User: A tyrosine stands out from one helix of this target, with a nanobody's framework and loops gathered around it. The protein is a DUF2059 domain-containing protein from Vibrio ichthyoenteri.

Target sequence: MILLSTMSWLSSAQESELLEKAVKTLQVVEFADTVKFTYGYLCAENDIDSDLAELCGKMDKVPNEVYYTVVAPYFAQYVTSEEMDIVLNFWQSEEGKALNAKLNYAMETGDASALTEEDFLLSENMEPEGLTKFIDTEEIQMQVNRALLKAILAY

Starting nanobody: EVQLQASGGGLVQAGGSLRLSCAASGSISGNYVVAWYRQSPGKERELVAKSFIDLTAYADSVKGRFTISNDAAKNTVDLQMNSLKPEDTAVYYCNARKSSFLKIRGFGDDVWGQGTQVTVSS

How do they fit together?

Reply: All structures and binding effects here are computed, and none is measured. Numbering runs sequentially along each chain, without antibody conventions. The tyrosine is the target's Y41, met by the binder's Y37, K50 and R97. CDR1 lies near the target's E138, CDR2 covers its L42 and L149, and CDR3 reaches into a hydrophobic patch edged with charges.

User: Take the starting design as the template, the best so far. What do the swaps S29G, K103R and R105E do?

Reply: Swaps always name binder residues, and the partners they touch belong to the target. S29 grazes E138. K103 forms a salt bridge with E30, hydrogen-bonds to N100 and N104, and rests against L103 and M107. R105 pairs with E127 and D136 and lies on I135. Predicted affinity decreases, so the template stays. R103 takes over the old partners of R105, while E105 only brushes F120 and G29 still grazes E138. One positive charge now serves where two did, probably leaving E30 unsatisfied.

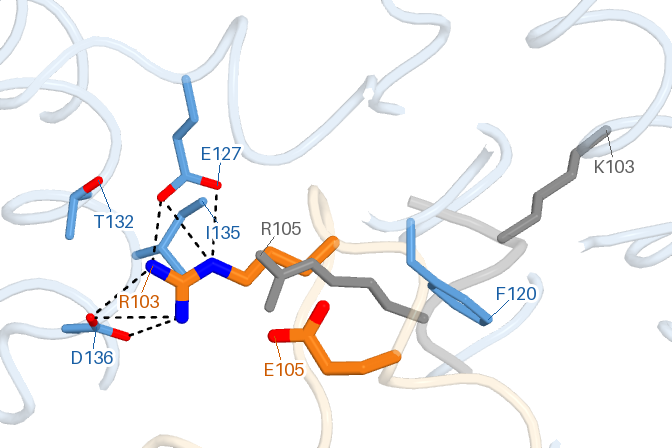
K103R and R105E near the target's E127, I135 and D136, with the old binder laid onto the new pose; old side chains are gray, new ones orange and target residues blue. The close-ups each come from a single predicted structure, whose polar contacts are dashed; a bond that most other predictions lack is treated as absent in the text.

User: What about I28T with K103E?

Reply: I28 hardly reaches E138, and K103 holds E30. The pair is predicted to diminish binding. T28 stays peripheral. E103 lies against T34, L103 and M107 but puts a negative charge beside E30, so repulsion is the likely cost.

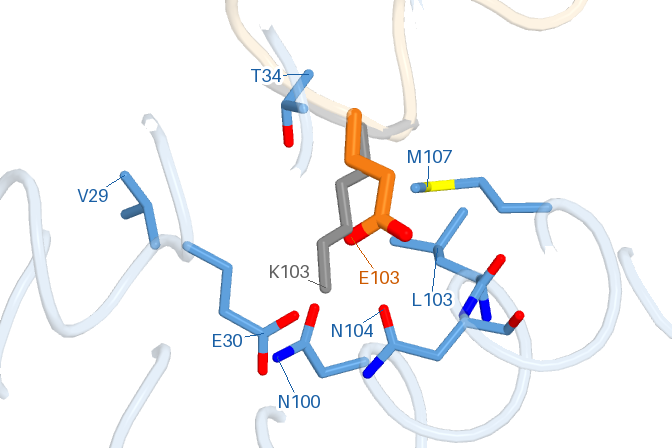
K103E among the target's E30, T34, N100 and N104.

User: And G30D, D54V and K103G together?

Reply: The backbone of G30 hydrogen-bonds to N145, D54 skims R146, and K103 has its network around E30. This variant is expected to be a much weaker binder. It has no reliable modelled pose, so its contacts cannot explain the result, though glycine plainly cannot do the lysine's job.

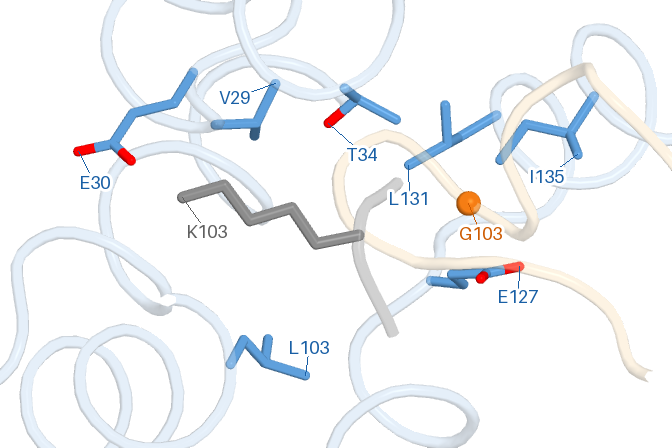
K103G near the target's E30, T34 and L103, with the variant laid onto the earlier design's pose.

User: The next round combines L55W, K103V and I104L.

Reply: The binder's L55 touches D51 and L149, K103 pairs with E30, and I104 nestles among L99, L103, F120 and S123. Predicted affinity falls. W55 spreads over the target's L42, L52, L55 and L149, but V103 touches only T34 and M107, and L104 keeps just L103 and F120. The added hydrophobic contact apparently cannot repay the losses in CDR3.

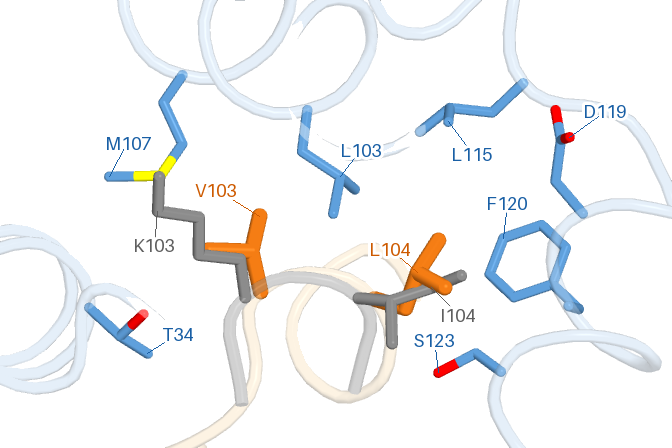
K103V and I104L beside the target's T34, L103, M107 and F120.

User: How do S29H and Y32F fare?

Reply: Both old residues sit in CDR1, scarcely touching E138. Predicted binding is essentially unchanged, and the template stands. H29 makes a backbone hydrogen bond with E138, while F32 has no lasting partner. This edge seems tolerant.

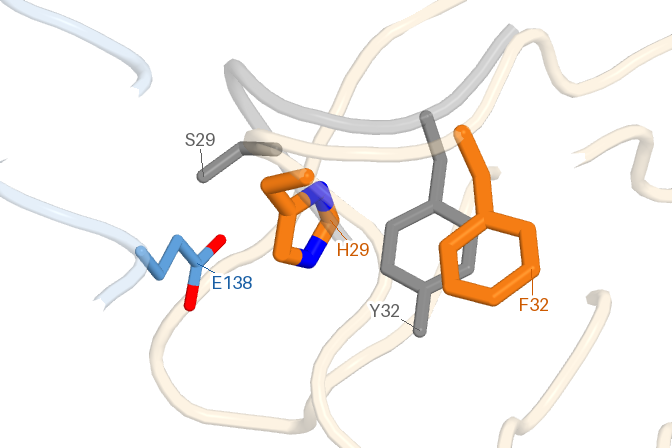
S29H and Y32F with the target's E138.

User: What happens with F52I and R97W?

Reply: F52 in CDR2 lies across Y39, L42 and N145, and R97 in CDR3 leans on Y41. The result is expected to be a weaker binder. W97 still meets Y41, but I52 no longer reaches N145, and the binder's neighbouring I53 loses R146 and L149. The aromatic ring may help seat CDR2, though neither swap is tested alone.

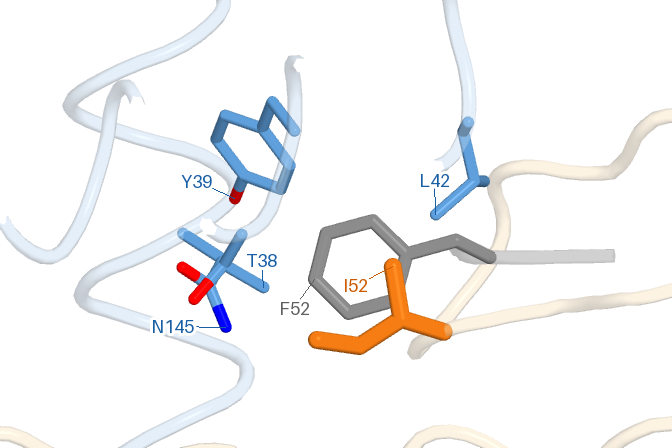
F52I among the target's T38, Y39, L42 and N145.

User: Suppose CDR1 takes two leucines, G30L and N31L.

Reply: G30 has its backbone bond to N145, and N31 rests on Q141. Predicted affinity holds about level, so neither is kept. L30 settles against E138 and M142, and L31 stays on Q141. New packing may simply offset the lost hydrogen bonds, from G30 to N145 and from the binder's S27 to E138.

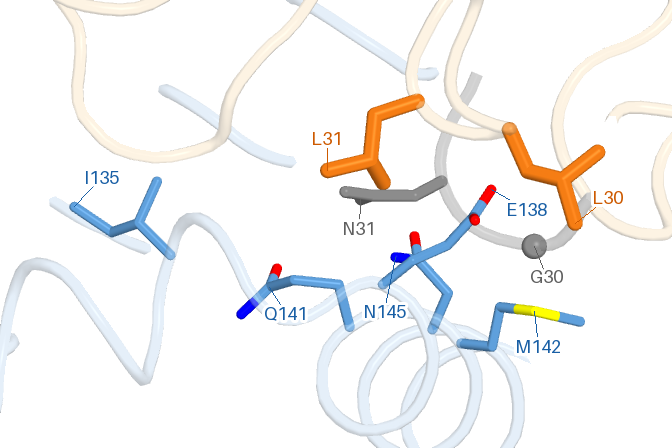
G30L and N31L beside the target's E138, Q141, M142 and N145.

User: And V33I by itself?

Reply: V33, in CDR1, sits against Y41 and L42. The swap is predicted to boost binding and enters the template. I33 touches T38 and L42, so its extra carbon probably fills space along that helix. Here the credit belongs to a single change.

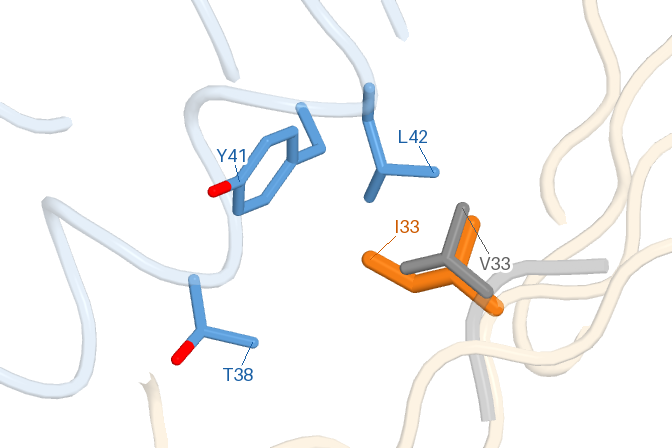
V33I against the target's T38, Y41 and L42.

User: On that template, what do K50Y and L55V do?

Reply: K50 hydrogen-bonds to the backbone of Y41, and the binder's L55 now contacts L52 and L149. Little changes in predicted binding, and the template is retained. Y50 covers L42 and L52, while V55 keeps only L149. The binder's Y58 and N95 gain hydrogen bonds to D49 and Y41, but its I33 and F52 leave L42 and its R97 loses a bond to Y41. It looks like an even trade.

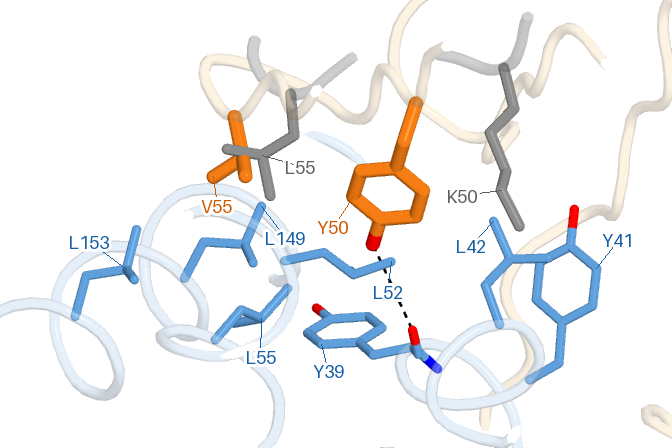
K50Y and L55V near the target's Y41, L42, L52 and L149.

User: Consider T56S, K103N and R105K.

Reply: T56 lightly touches D49 and L52, K103 pairs with E30, and R105 with E127 and D136. Together they are predicted to diminish binding. The pose shifts: K105 moves over to E30 and N100, N103 finds no stable partner, and S56 just brushes L52. The binder's G30 and I53 also lose contacts. As in the first round, one positive residue seems unable to cover both acidic sites.

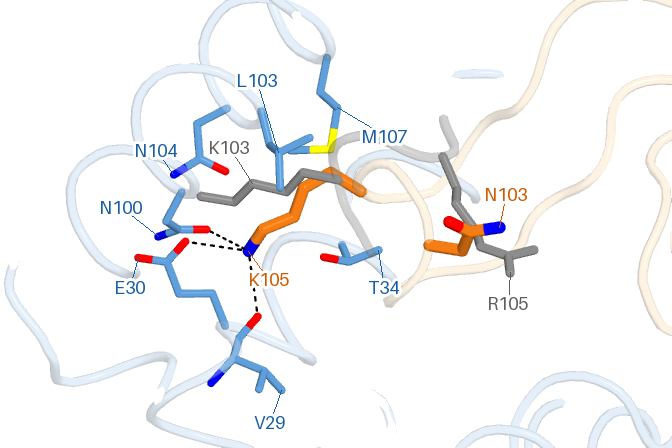
K103N and R105K near the target's E30, N100 and M107, with the old binder laid onto the new pose.

User: What about the aromatic pair N31W and D54Y?

Reply: N31 lies on Q141, and D54 is barely within reach of R146. Predicted affinity decreases. W31 stretches over D136, T137, E138 and Q141, and Y54 meets L149, which the binder's I53 loses. The contacts give no clear cause, although a large ring may suit that polar, acidic stretch poorly.

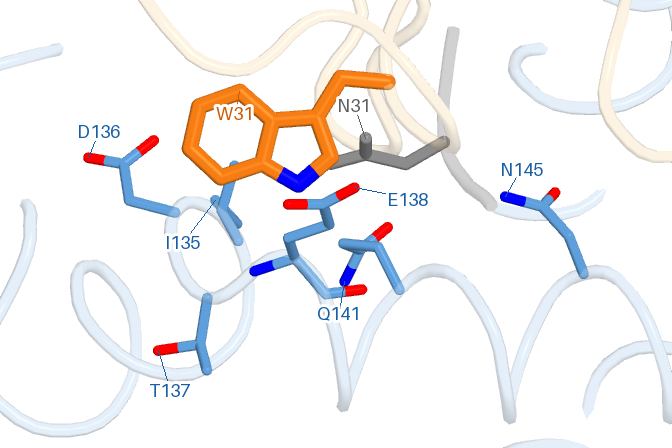
N31W beside the target's D136, T137, E138 and Q141.

User: How does I33W with L102G turn out?

Reply: I33 contacts T38 and L42, while L102 in CDR3 lies against V29 and I135. Predicted affinity drops sharply. W33 adds Y39, but G102 only skims T34 and I135, and the binder's F101 slips from L26, V29 and F75 toward V35 and Q141. Losing the leucine may unseat the loop, or tryptophan may be too bulky; the two cannot be separated here.

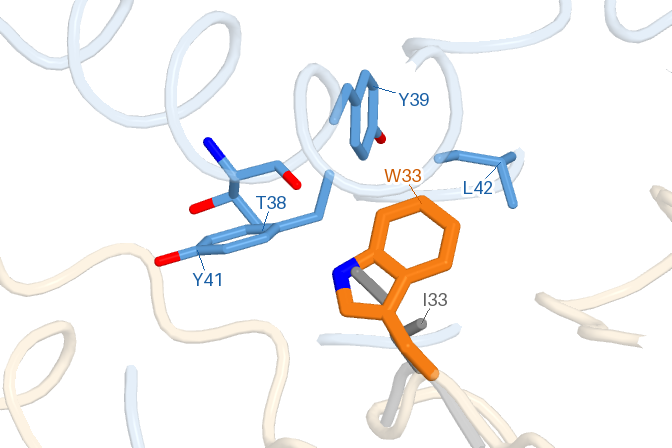
I33W among the target's T38, Y39, Y41 and L42.

User: Now N31K and D54E.

Reply: Again the starting contacts are N31 on Q141 and D54 faintly on R146. This design is expected to be a stronger binder, and both swaps join the template. K31 reaches D136, and the longer E54 forms a salt bridge with R146, although the bond from G30 to N145 goes. Each now faces an opposite charge, a plausible advantage over the uncharged replacements tried earlier.

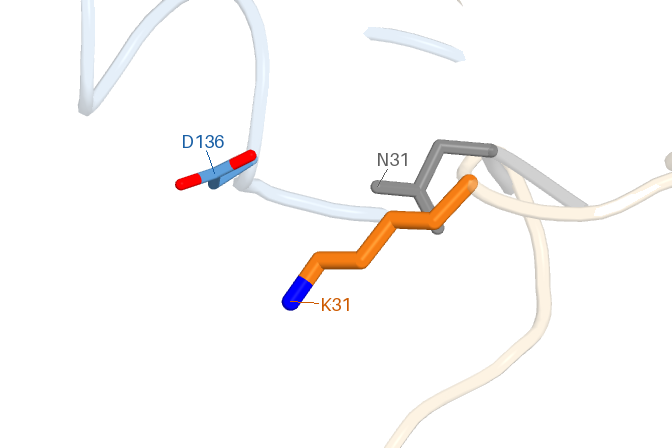
N31K with the target's D136, the old binder laid onto the new pose.

User: What do I104Y and G106L do in CDR3?

Reply: I104 touches L103, F120 and S123, whereas G106 has no consistent partner. The pair is predicted to boost binding and is carried forward. Y104 lies against W91, L103 and S123 and hydrogen-bonds to E127. L106 reaches T34, F37 and M107. Tyrosine probably suits a hydrophobic spot with an acidic rim, and leucine covers surface that glycine left open, but their shares are unknown.

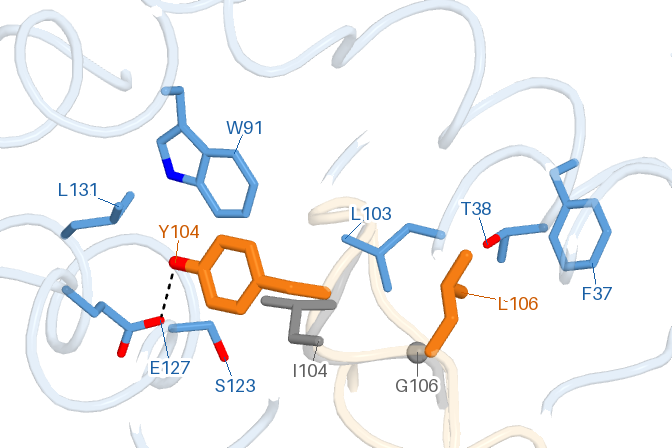
I104Y and G106L among the target's F37, W91, L103, S123 and E127.

User: And I53V with A57W in CDR2?

Reply: I53 now spans Q141, M142 and N145, and A57 just grazes L42 and D47. The variant is expected to bind more weakly. V53 loses Q141, while W57 lies on E45, N46 and L52 and hydrogen-bonds to N46. Those additions bring no net benefit, perhaps because position 53 is shortened or tryptophan fits awkwardly.

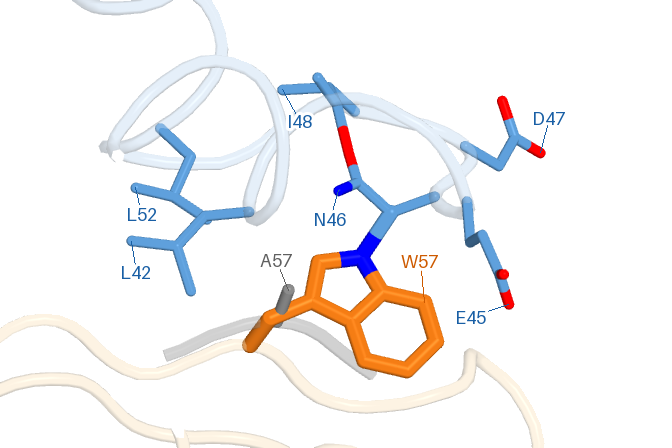
A57W near the target's E45, N46 and L52.

User: What comes of S29Y, A57V and S99A?

Reply: S29 now rests on E138, A57 grazes L42 and D47, and S99 hydrogen-bonds to T38. Predicted affinity increases, and the template takes all three. Y29 stays on E138, V57 fits against L42 and E45, and A99 gives up the bond, hardly touching T38. A modest hydrophobic enlargement at 57 may help, but no variant isolates it.

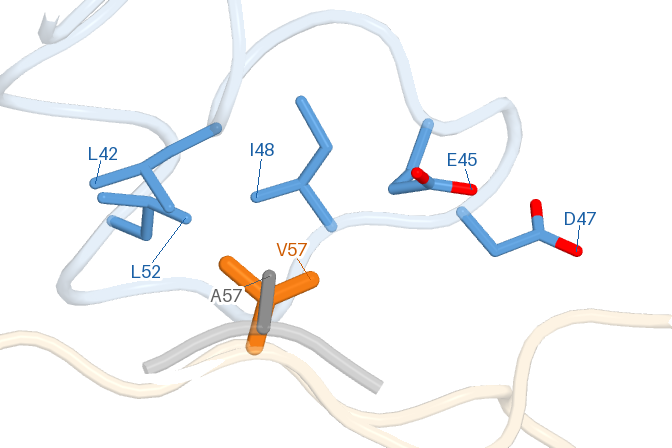
A57V beside the target's L42, E45 and D47.

User: What about R97S and F107P?

Reply: R97 leans on Y41, and F107 sits among L103, A106, M107, L115 and F120. Predicted binding stays about the same, so the template remains. S97 touches and hydrogen-bonds to Y41, while P107 keeps L103, L115 and F120. The binder's K50, V57 and Y104 each shed some contact. Smaller residues seem to preserve enough of the fit.

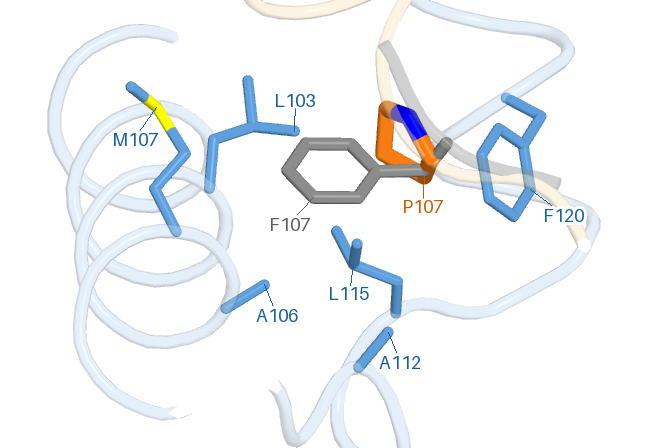
F107P among the target's L103, M107, L115 and F120.

User: Which design is best overall?

Reply: The one carrying S29Y, N31K, V33I, D54E, A57V, S99A, I104Y and G106L. It has a confidently modelled interface and is expected to be a much stronger binder than the start.

Final nanobody: EVQLQASGGGLVQAGGSLRLSCAASGSIYGKYIVAWYRQSPGKERELVAKSFIELTVYADSVKGRFTISNDAAKNTVDLQMNSLKPEDTAVYYCNARKASFLKYRLFGDDVWGQGTQVTVSS

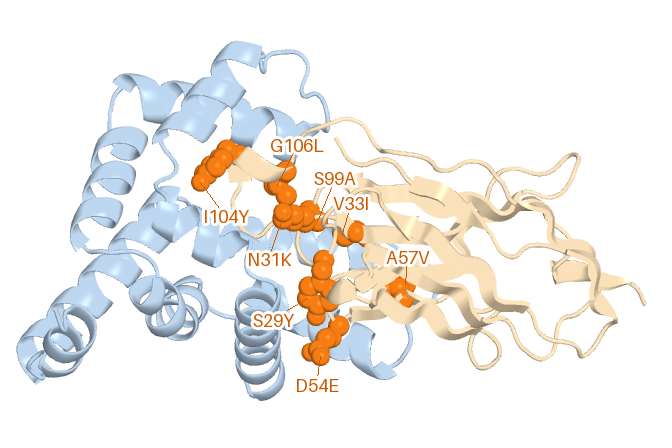
The whole final complex, target pale blue and binder pale orange, with side chains that differ from the start as orange spheres.

User: So what does this target want from a binder?

Reply: The predictions favor a CDR3 that combines hydrophobic packing with two positive charges: K103 for the target's E30, N100 and N104, and R105 for its E127 and D136. Around them, the binder's F101, L102, L106 and F107 cover nonpolar surface, and Y104 offers both a ring and a hydroxyl. Along the target's T38, Y41 and L42, they favor isoleucine at binder position 33, phenylalanine at 52 and valine at 57. At the edges they favor complementary charges, with K31 facing the target's D136 and E54 its R146.

Avoid replacing K103, stripping L102 to glycine, or adding tryptophan just to gain contact. Every such variant has lower predicted affinity, though each carries other swaps too.